Student: The target is a TubC N-terminal docking domain-containing protein from Comamonadaceae: MTPESILELLWAQGFTVCLVERYRLAVSPASTLQDSQRELLRANKAAIVAALREADSIIADLLKAAMLACDHHGDNPAAREAMCADCLATPPHLRADLLAHFKQTYRGQA

The starting antibody Fv, numbered sequentially along each chain, is: VH: EVKLQESGGGLVQPGGSLKLSCATSGFTFGFFYMYWVRQTPEKRLEWVAYIRIYGGSTYYPDTVKGRFTISRDNAKNTLYLQMSRLKSEDTAMYYCARTDYVTRKDYWGQGTTVTVSS VL: DIVLTQSPSSLSASLGDTITITCHASQNIGYDLSWYQQKPGNIPKLLIYKASRLSTGVPSRFSGSGSGTGFTLTISSLQPEDIATYYCQQDYSYPYTFGGGTKLEIK

Folding the sequences together gives this model.
């Protein structure tokens, strides 16, 4: 499985996986994590850490692309704040895809 | 091709419960705000539930707050509406809807009918 | 909640006419108003967003105007396929709300 598909699976099951001290994984809620889910995370730790670091590195680009979309549509300040919150709440493994979606749609109109 | 298909409607007595499903395909489910919108027999349209992209925040109008719960299953690309303590004024066609904040293109399913009658 | 009041509730017009439908908001919503078209037996379709911006694929005979509390949908050169109920909807603040609808009939 790809690190993105593992993160999606756990997200769908109600878990949040985040990066702690740049190299460690934290899962919330840890108390309901099953042995198979723990093994999946353990077996793929390096790939998941790399994916989460990549997701962190694109936050600024994601927010910038989202604000360009808001500029295009003439969104009010409250709508812009909500879009920022939504981008920040986007699961790490999906941020690159969301950024690509924004860029693809407005690429020719920069 | 974007597809939204509602199911789970039916006839239920006042005070009863019902769970609607919306099967989705043709788009990345998590990128989109998802809504349940209902149309009453009088043809009024009402937003009844909203869920943010992956963040999980939900919003409801006072008319359904505490009785309806929107949720999603990301593994199945399926949106849900759990309805409880149903009232006759909840009788409506229930639509699953998606809006893309980037393109402002929206898509609605065909709807599923809920009838609350004694 | 923000109340949207549409006027008229119904109207009847001839092919080729220009008609207008109004929507009044109970508070200032800036430009955050959309217009939807629902043809008989069909689902609602977005026509206009941000008061005046045509959604993709919508004919230019549809136009919208207004801001604050007063908004207008205009349909020029009325066609048979324009038989529908038209709704305004605000997306200024949650919960999003709809107007009561305007049923358009062609004589």
């Amino acid at each position: 499985m790809t690190p993105e598909s593992i993160l999606e699976l756990l997200w769908a099951q109600g878990f949040t996986v985040c990066l702690v001290e740049r190299y460690r994984l934290a899962v919330s809620p840890a108390s309901t994590l099953q042995d198979s889910q723990r093994e999946l995370l353990r077996a793929n730790k390096a790939a998941i850490v790399a994916a989460l670091r990549e997701a962190d590195s694109i936050i600024a680009d994601l927010l910038k692309a989202a604000m360009l979309a808001c500029d295009h549509h003439g969104d009010n300040p409250a709508a812009r704040e909500a879009m920022c919150a939504d981008c920040l709440a986007t699961p790490p493994h999906l941020r690159a895809d969301l950024l690509a979606h924004f860029k693809q749609t407005y690429r020719g109109q920069a | 091709e974007v597809k939204l298909q509602e199911s789970g409607g039916g006839l239920v007595q006042p005070g009863g419960s019902l769970k609607l499903s919306c099967a989705t395909s043709g788009f990345t489910f998590g990128f989109f705000y998802m809504y349940w919108v209902r149309q009453t027999p009088e043809k009024r349209l009402e937003w009844v539930a909203y869920i943010r992209i992956y963040g999980g925040s939900t919003y409801y109008p006072d008319t359904v707050k505490g009785r309806f719960t929107i949720s999603r299953d990301n593994a199945k690309n399926t949106l849900y509406l759990q309805m409880s303590r149903l009232k006759s004024e909840d009788t409506a066609m229930y639509y699953c809807a998606r809006t893309d904040y980037v393109t402002r293109k929206d898509y609605w399913g065909q709807g599923t009918t809920v009838t609350v009658s004694s | 909640d923000i109340v949207l009041t549409q006027s008229p509730s119904s109207l009847s017009a001839s092919l080729g006419d220009t008609i207008t439908i109004t929507c009044h908001a109970s508070q200032n919503i800036g430009y955050d108003l959309s217009w939807y078209q629902q043809k008989p037996g069909n689902i609602p379709k977005l026509l206009i967003y941000k008061a005046s911006r045509l959604s993709t694929g919508v004919p230019s005979r549809f136009s919208g105007s207004g801001s604050g509390t007063g908004f207008t949908l205009t349909i020029s050169s009325l066609q048979p396929e324009d038989i529908a109920t038209y709704y305004c909807q605000q997306d200024y603040s949650y919960p999003y709300t709809f107007g009561g609808g305007t049923k358009l009939e062609i004589k």

Tutor: Structures and binding changes here are all computed, not measured, and reflect how a prediction model rates each variant's interface.

Student: What happens with heavy G55P and light R53Y? Heavy G55 grazes target A89, while light R53 lies against target H73 and hydrogen-bonds to the H72 backbone.

Tutor: The pair is computed to be unfavorable. No reliable pose emerges, so the cause is uncertain. Proline may strain the CDR-H2 loop, or tyrosine may miss the backbone carbonyl that arginine reaches.

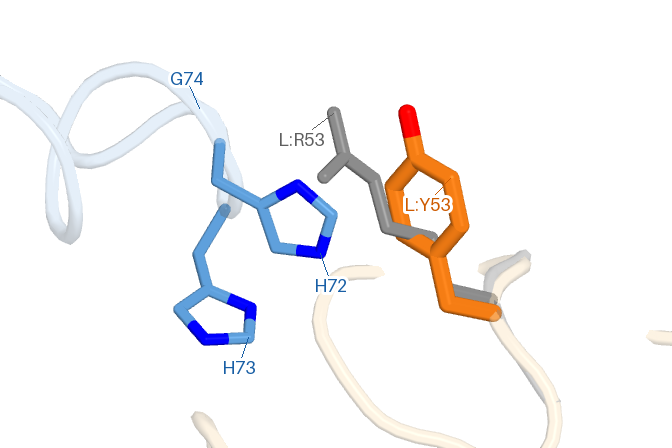
Light R53Y laid onto the earlier pose near target H72, H73 and G74, with the old side chain gray, the new one orange and target residues blue. These views use one predicted model apiece and draw its polar contacts as dashes; the text goes by what most predictions agree on, which may be fewer bonds.

Student: And heavy F31I with light S55Q? Heavy F31, in CDR-H1, rests on target D97 and L98; light S55 has no stable contact.

Tutor: This variant is expected to be a much stronger binder and becomes the best design so far. Heavy I31 keeps both contacts and adds target L94, while light Q55 stays clear. Heavy T28 now meets target D97, heavy F32 meets H101, and heavy Y54 hydrogen-bonds to E8, though heavy N74 leaves W11. The compact isoleucine may fit these leucines better, but either mutation could contribute.

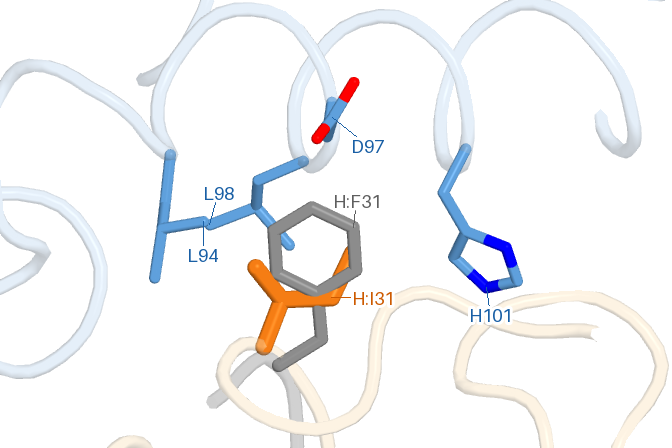
Heavy F31I beside target L94, D97, L98 and H101.

Student: From there, what about heavy G30I and light Y92H? The old residues only brush target L94 and N76, respectively.

Tutor: They are computed to be strongly unfavorable, with no dependable pose. Perhaps CDR-H1 needs glycine's flexibility or small size, though the light mutation may also matter.

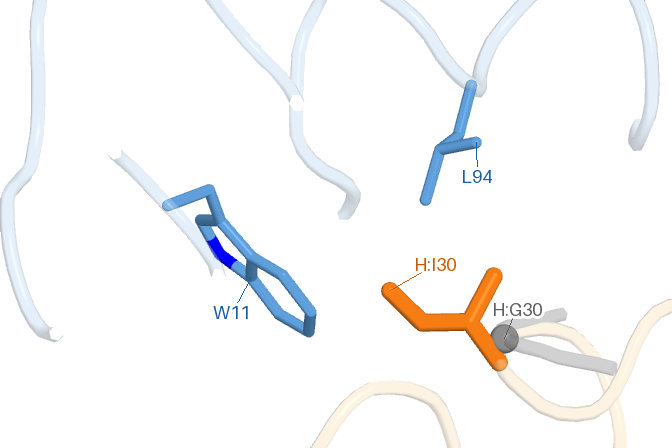
Heavy G30I near target W11 and L94.

Student: Heavy Y54 covers target E8, W11, P91 and L94 and hydrogen-bonds to E8, while light Y31 makes no lasting contact. How does heavy Y54Q with light Y31N fare?

Tutor: A weaker binder is expected. Heavy Q54 retains only target P91, light N31 stays out of contact, and heavy Y101 loses target F102. Glutamine probably cannot replace a broad ring on this largely hydrophobic patch.

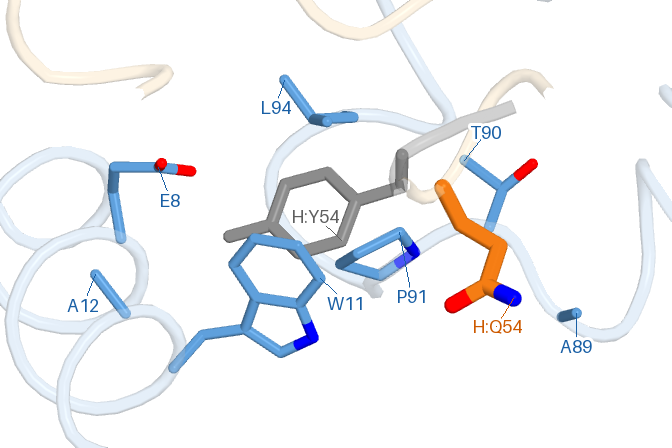
Heavy Y54Q among target E8, W11, P91 and L94.

Student: What about heavy G55S/R104Y? Heavy G55 now has no consistent contact; heavy R104, in CDR-H3, lies on target H73 and forms a salt bridge with D75.

Tutor: That combination is computed to be unfavorable. Heavy S55 makes no stable contact, and heavy Y104 keeps target H73 but loses the bridge. Light Y49 and R53 also lose interactions with target H73, so removing the arginine may unsettle its neighbors.

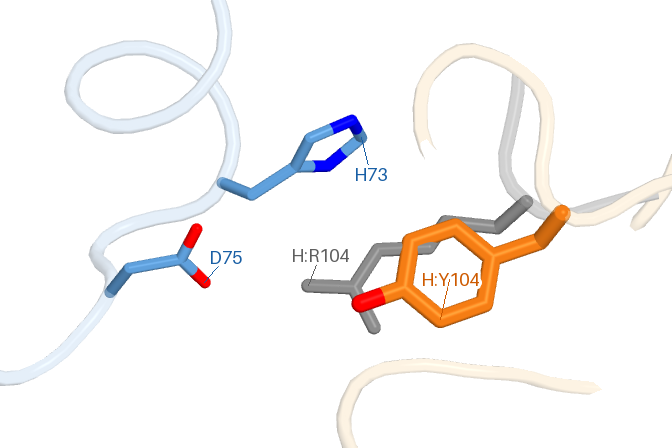
Heavy R104Y beside target H73 and D75.

Student: Suppose heavy Y54Q, replacing the ring on the target's W11 patch, comes with light Y92D, at the fringe of target N76?

Tutor: The variant is expected to bind more weakly. Heavy Q54 rests only on target A89, and light D92 still just skims N76. Two setbacks share heavy Y54Q, which points toward the lost ring.

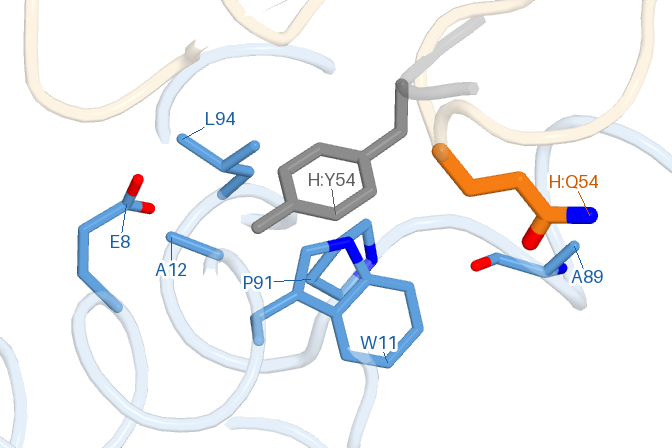
Heavy Y54Q near target W11, A89, P91 and L94.

Student: And heavy M34E/G55S, where neither old residue holds a contact with the target?

Tutor: The pair is computed to be favorable, making this the best design so far. Neither new residue contacts the target steadily, but the pose shifts. Heavy F29 gains target D97 and heavy Y54 gains A89 and T90, while heavy T28 leaves D97 and heavy I31 leaves L94 and D97. The effect seems indirect, perhaps through loop shape. Heavy G55S also appeared in an unfavorable pair, so it cannot simply take the credit.

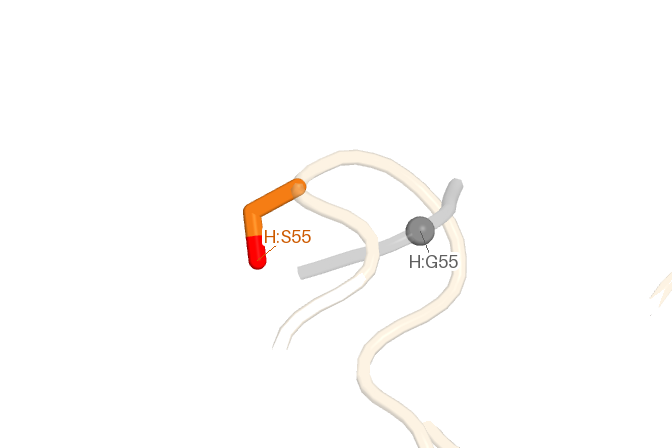
Heavy G55S, with the old binder laid onto the new pose and no target residue close enough to draw.

Student: On that design, heavy V102 nestles against target H101, F102 and T105, with a backbone hydrogen bond to Y106. Heavy R104 still holds target H73 and D75. What does heavy V102S/R104M do?

Tutor: It is expected to give a weaker binder. Heavy S102 only brushes its surroundings, heavy M104 keeps target H73 without the salt bridge, and heavy Y33 loses target D86. Serine likely underfills the valine's niche, and methionine has no charge to offer.

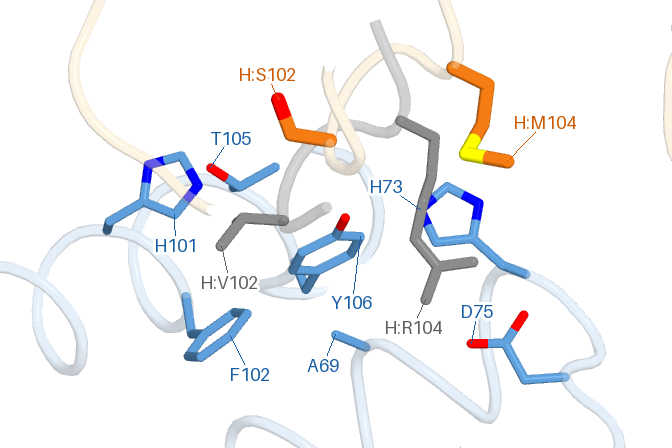
Heavy V102S/R104M near target H73, D75, H101, F102, T105 and Y106.

Student: How about heavy Y33N with light K50R? Heavy Y33 leans on and hydrogen-bonds to target D86, and light K50 forms a salt bridge with target D75.

Tutor: Together they are computed to be unfavorable. Heavy N33 scarcely reaches target D86. Light R50 gives up D75 and instead hydrogen-bonds to the backbone of target H73 and G74. Arginine keeps the charge but apparently puts it in a different place.

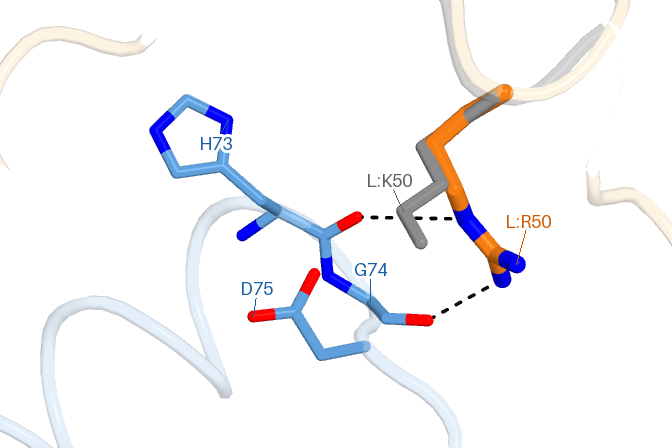
Light K50R beside target H73, G74 and D75.

Student: And heavy D100N/R104K? Heavy D100 hydrogen-bonds to target H101, and heavy R104 pairs with target D75 beside H73.

Tutor: Weaker binding is expected. Both new residues preserve those interactions, so the contacts don't readily explain it. Light Y49 does lose its packing on target H73. Aspartate's charge or arginine's flat tip may matter beyond the bonds themselves.

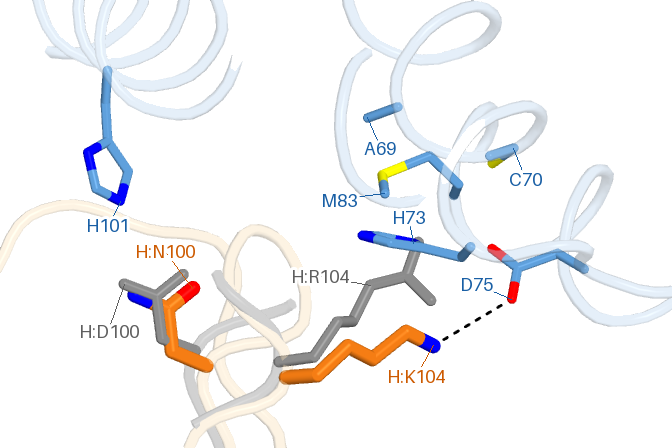
Heavy D100N/R104K near target H73, D75 and H101.

Student: What if heavy R104T replaces that arginine at target H73 and D75, while light Y92T alters the glancing contact with target N76?

Tutor: This is computed to be unfavorable. Heavy T104 hardly meets target H73, and light T92 remains peripheral. Heavy Y101 gains backbone hydrogen bonds with target A69 and C70, but heavy Y33 and D100 lose theirs to D86 and H101. Threonine seems too short, and is uncharged besides.

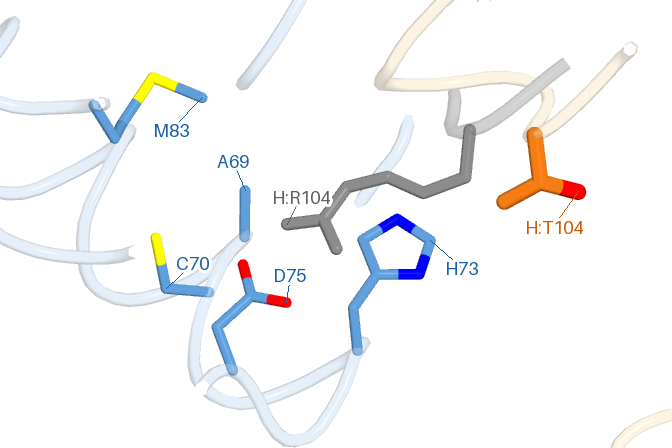
Heavy R104T near target A69, C70, H73 and D75.

Student: Heavy Y54 now spans target W11, A89, T90, P91 and L94. What about heavy Y54W/R104N, which also replaces the arginine bridging to target D75?

Tutor: The result is expected to be a weaker binder. Heavy W54 keeps target W11, P91 and L94, trading A89 and T90 for D86. Heavy N104 loses the bridge, and the heavy Y33 and D100 hydrogen bonds vanish again. Losing arginine could account for this, so tryptophan's own effect remains unclear.

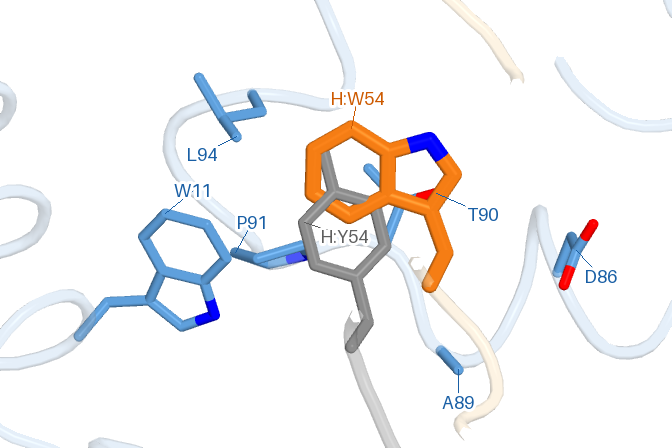
Heavy Y54W among target W11, D86, A89, T90, P91 and L94.

Student: And heavy F29S/Y33L? Heavy F29 lies across target L94, D97 and L98, with a backbone hydrogen bond to H101. Heavy Y33 is bonded to target D86.

Tutor: The pair is computed to be about neutral and is not kept. Heavy S29 retains target D97 and the H101 bond, and adds a hydrogen bond to the L98 backbone. Heavy L33 loses contact, but heavy I31 gains target M83 and C87, and heavy R52 settles against D86. These gains may compensate, so neither ring looks indispensable.

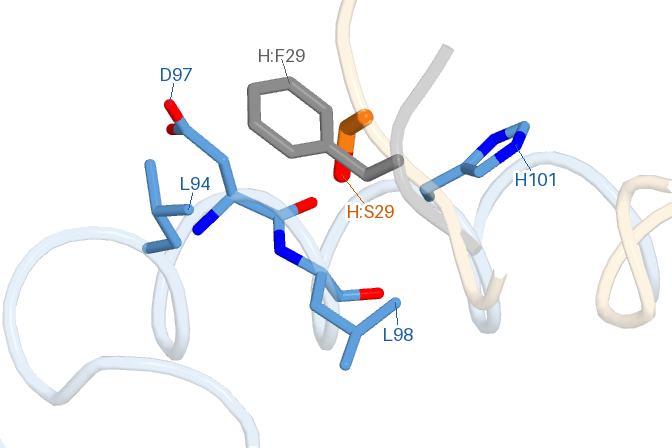
Heavy F29S beside target L94, D97, L98 and H101.

Student: What about heavy F29Y with light K50F, changing the ring on target L94, D97 and L98 and the lysine paired with target D75?

Tutor: A far weaker binder is expected. Heavy Y29 touches target D97 and H101 but loses both leucines and the backbone bond. Light F50 rests on target G74 with no salt bridge, while heavy Y33 loses D86 and light Y49 stops packing on H73. Since serine is tolerated at heavy 29, the extra bulk or the lost lysine charge seems a likelier cause than polarity.

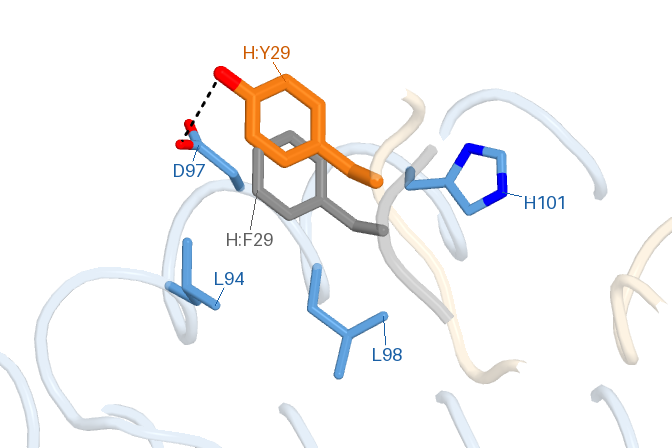
Heavy F29Y beside target L94, D97, L98 and H101.

Student: Heavy F32 sits against target D86 and L98, and light Y49, a framework residue, presses on and hydrogen-bonds to target H73. How does heavy F32M with light Y49G do?

Tutor: It is computed to be unfavorable. Neither replacement holds a contact, and the heavy Y33 and D100 hydrogen bonds disappear. Flexible methionine and tiny glycine presumably cannot supply the flat surfaces those rings provide.

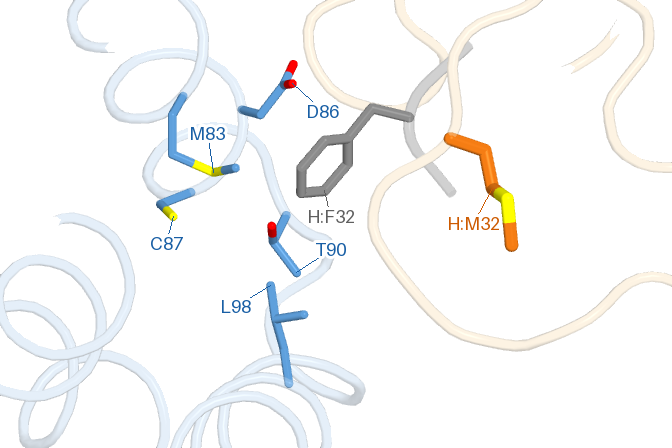
Heavy F32M near target M83, D86, C87, T90 and L98.

Student: And heavy D100H with light Y92V? The aspartate bonds to target H101, while the tyrosine just skims target N76.

Tutor: These mutations are computed to be highly unfavorable, and no trustworthy pose is found. Histidine is bulkier and lacks the negative charge, so it may be a poor partner for target H101.

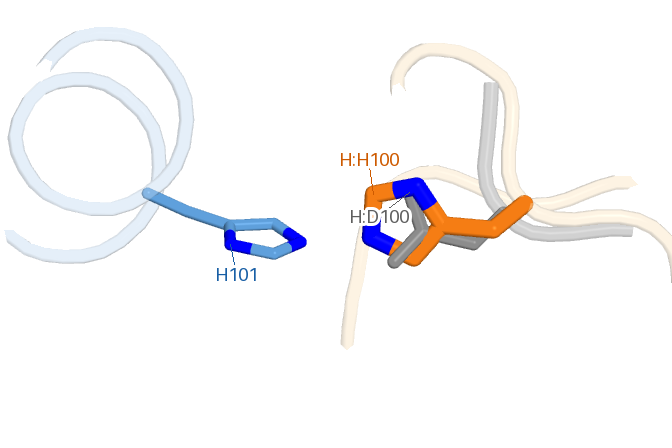
Heavy D100H laid onto the earlier pose beside target H101.

Student: What about heavy D100H/R104N, replacing the partners of target H101 and of H73 and D75?

Tutor: This variant is expected to be a much weaker binder. The pose shifts, the new residues only graze target H101 and H73, and heavy Y33 and V102 lose their bonds to target D86 and Y106. Both variants with heavy D100H fall steeply, suggesting that histidine suits this spot badly.

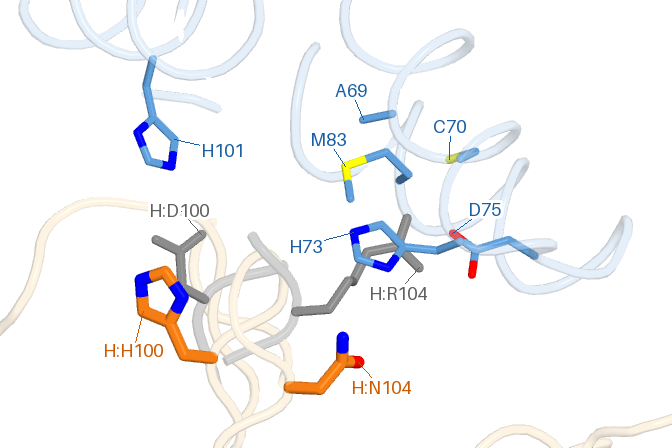
Heavy D100H/R104N near target H73, D75 and H101.

Student: Heavy R52 forms a salt bridge with target D86, and light D32 hydrogen-bonds to target N76. What does heavy R52L with light D32E do?

Tutor: The change is computed to be unfavorable. Light E32 keeps its bond, but heavy L52 barely reaches target D86. Although heavy Y101 gains target M83 and D86, the missing charge pair is the likelier influence.

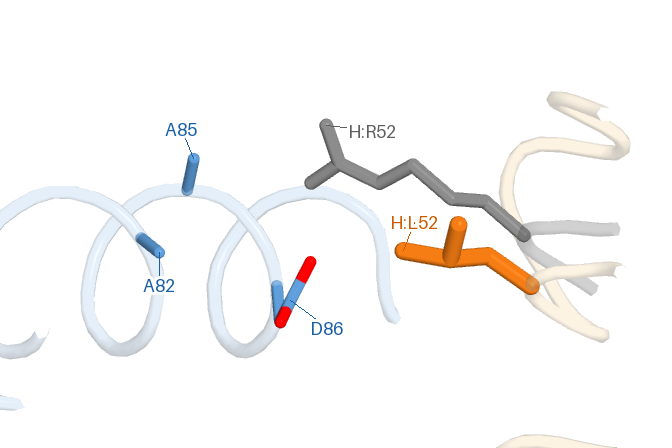
Heavy R52L near target A82, A85 and D86.

Student: Which design comes out best overall?

Tutor: The one carrying heavy F31I/M34E/G55S and light S55Q. It has a confidently predicted interface and is expected to be a much stronger binder than the start: VH: EVKLQESGGGLVQPGGSLKLSCATSGFTFGIFYEYWVRQTPEKRLEWVAYIRIYSGSTYYPDTVKGRFTISRDNAKNTLYLQMSRLKSEDTAMYYCARTDYVTRKDYWGQGTTVTVSS VL: DIVLTQSPSSLSASLGDTITITCHASQNIGYDLSWYQQKPGNIPKLLIYKASRLQTGVPSRFSGSGSGTGFTLTISSLQPEDIATYYCQQDYSYPYTFGGGTKLEIK

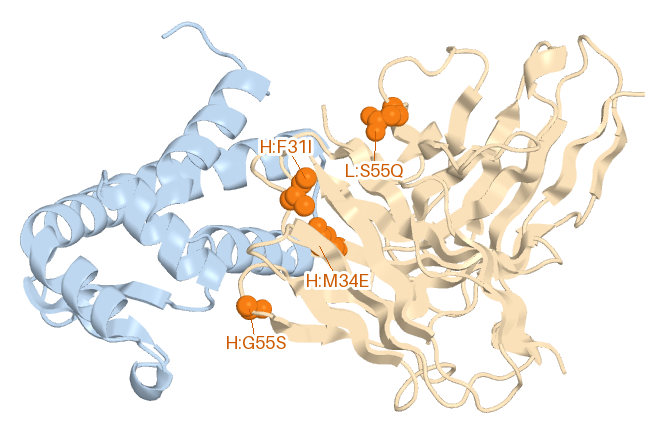
The final complex, with the target pale blue, the binder pale orange and side chains that differ from the start as orange spheres.

Student: So what does this target want from a binder?

Tutor: The predictions favor positive side chains facing its aspartates: heavy R104 and light K50 at target D75, and heavy R52 at D86. They also favor heavy D100 against target H101, with light Y49, R53 and D32 supporting the H72 to N76 stretch. Hydrophobic surfaces appear to want an aromatic ring at heavy 54 over target W11, P91 and L94, phenylalanine at heavy 32 by L98, and valine at heavy 102 by F102. Heavy 29 and 33 look more negotiable.

The predictions argue against replacing heavy R104, histidine at heavy 100, glutamine at heavy 54, and possibly isoleucine at heavy 30 or proline at heavy 55. Even charge-preserving swaps appear in unfavorable variants, while favorable ones leave the charged anchors intact and alter residues around them. Because every mutation comes with a partner, these individual preferences remain inferences.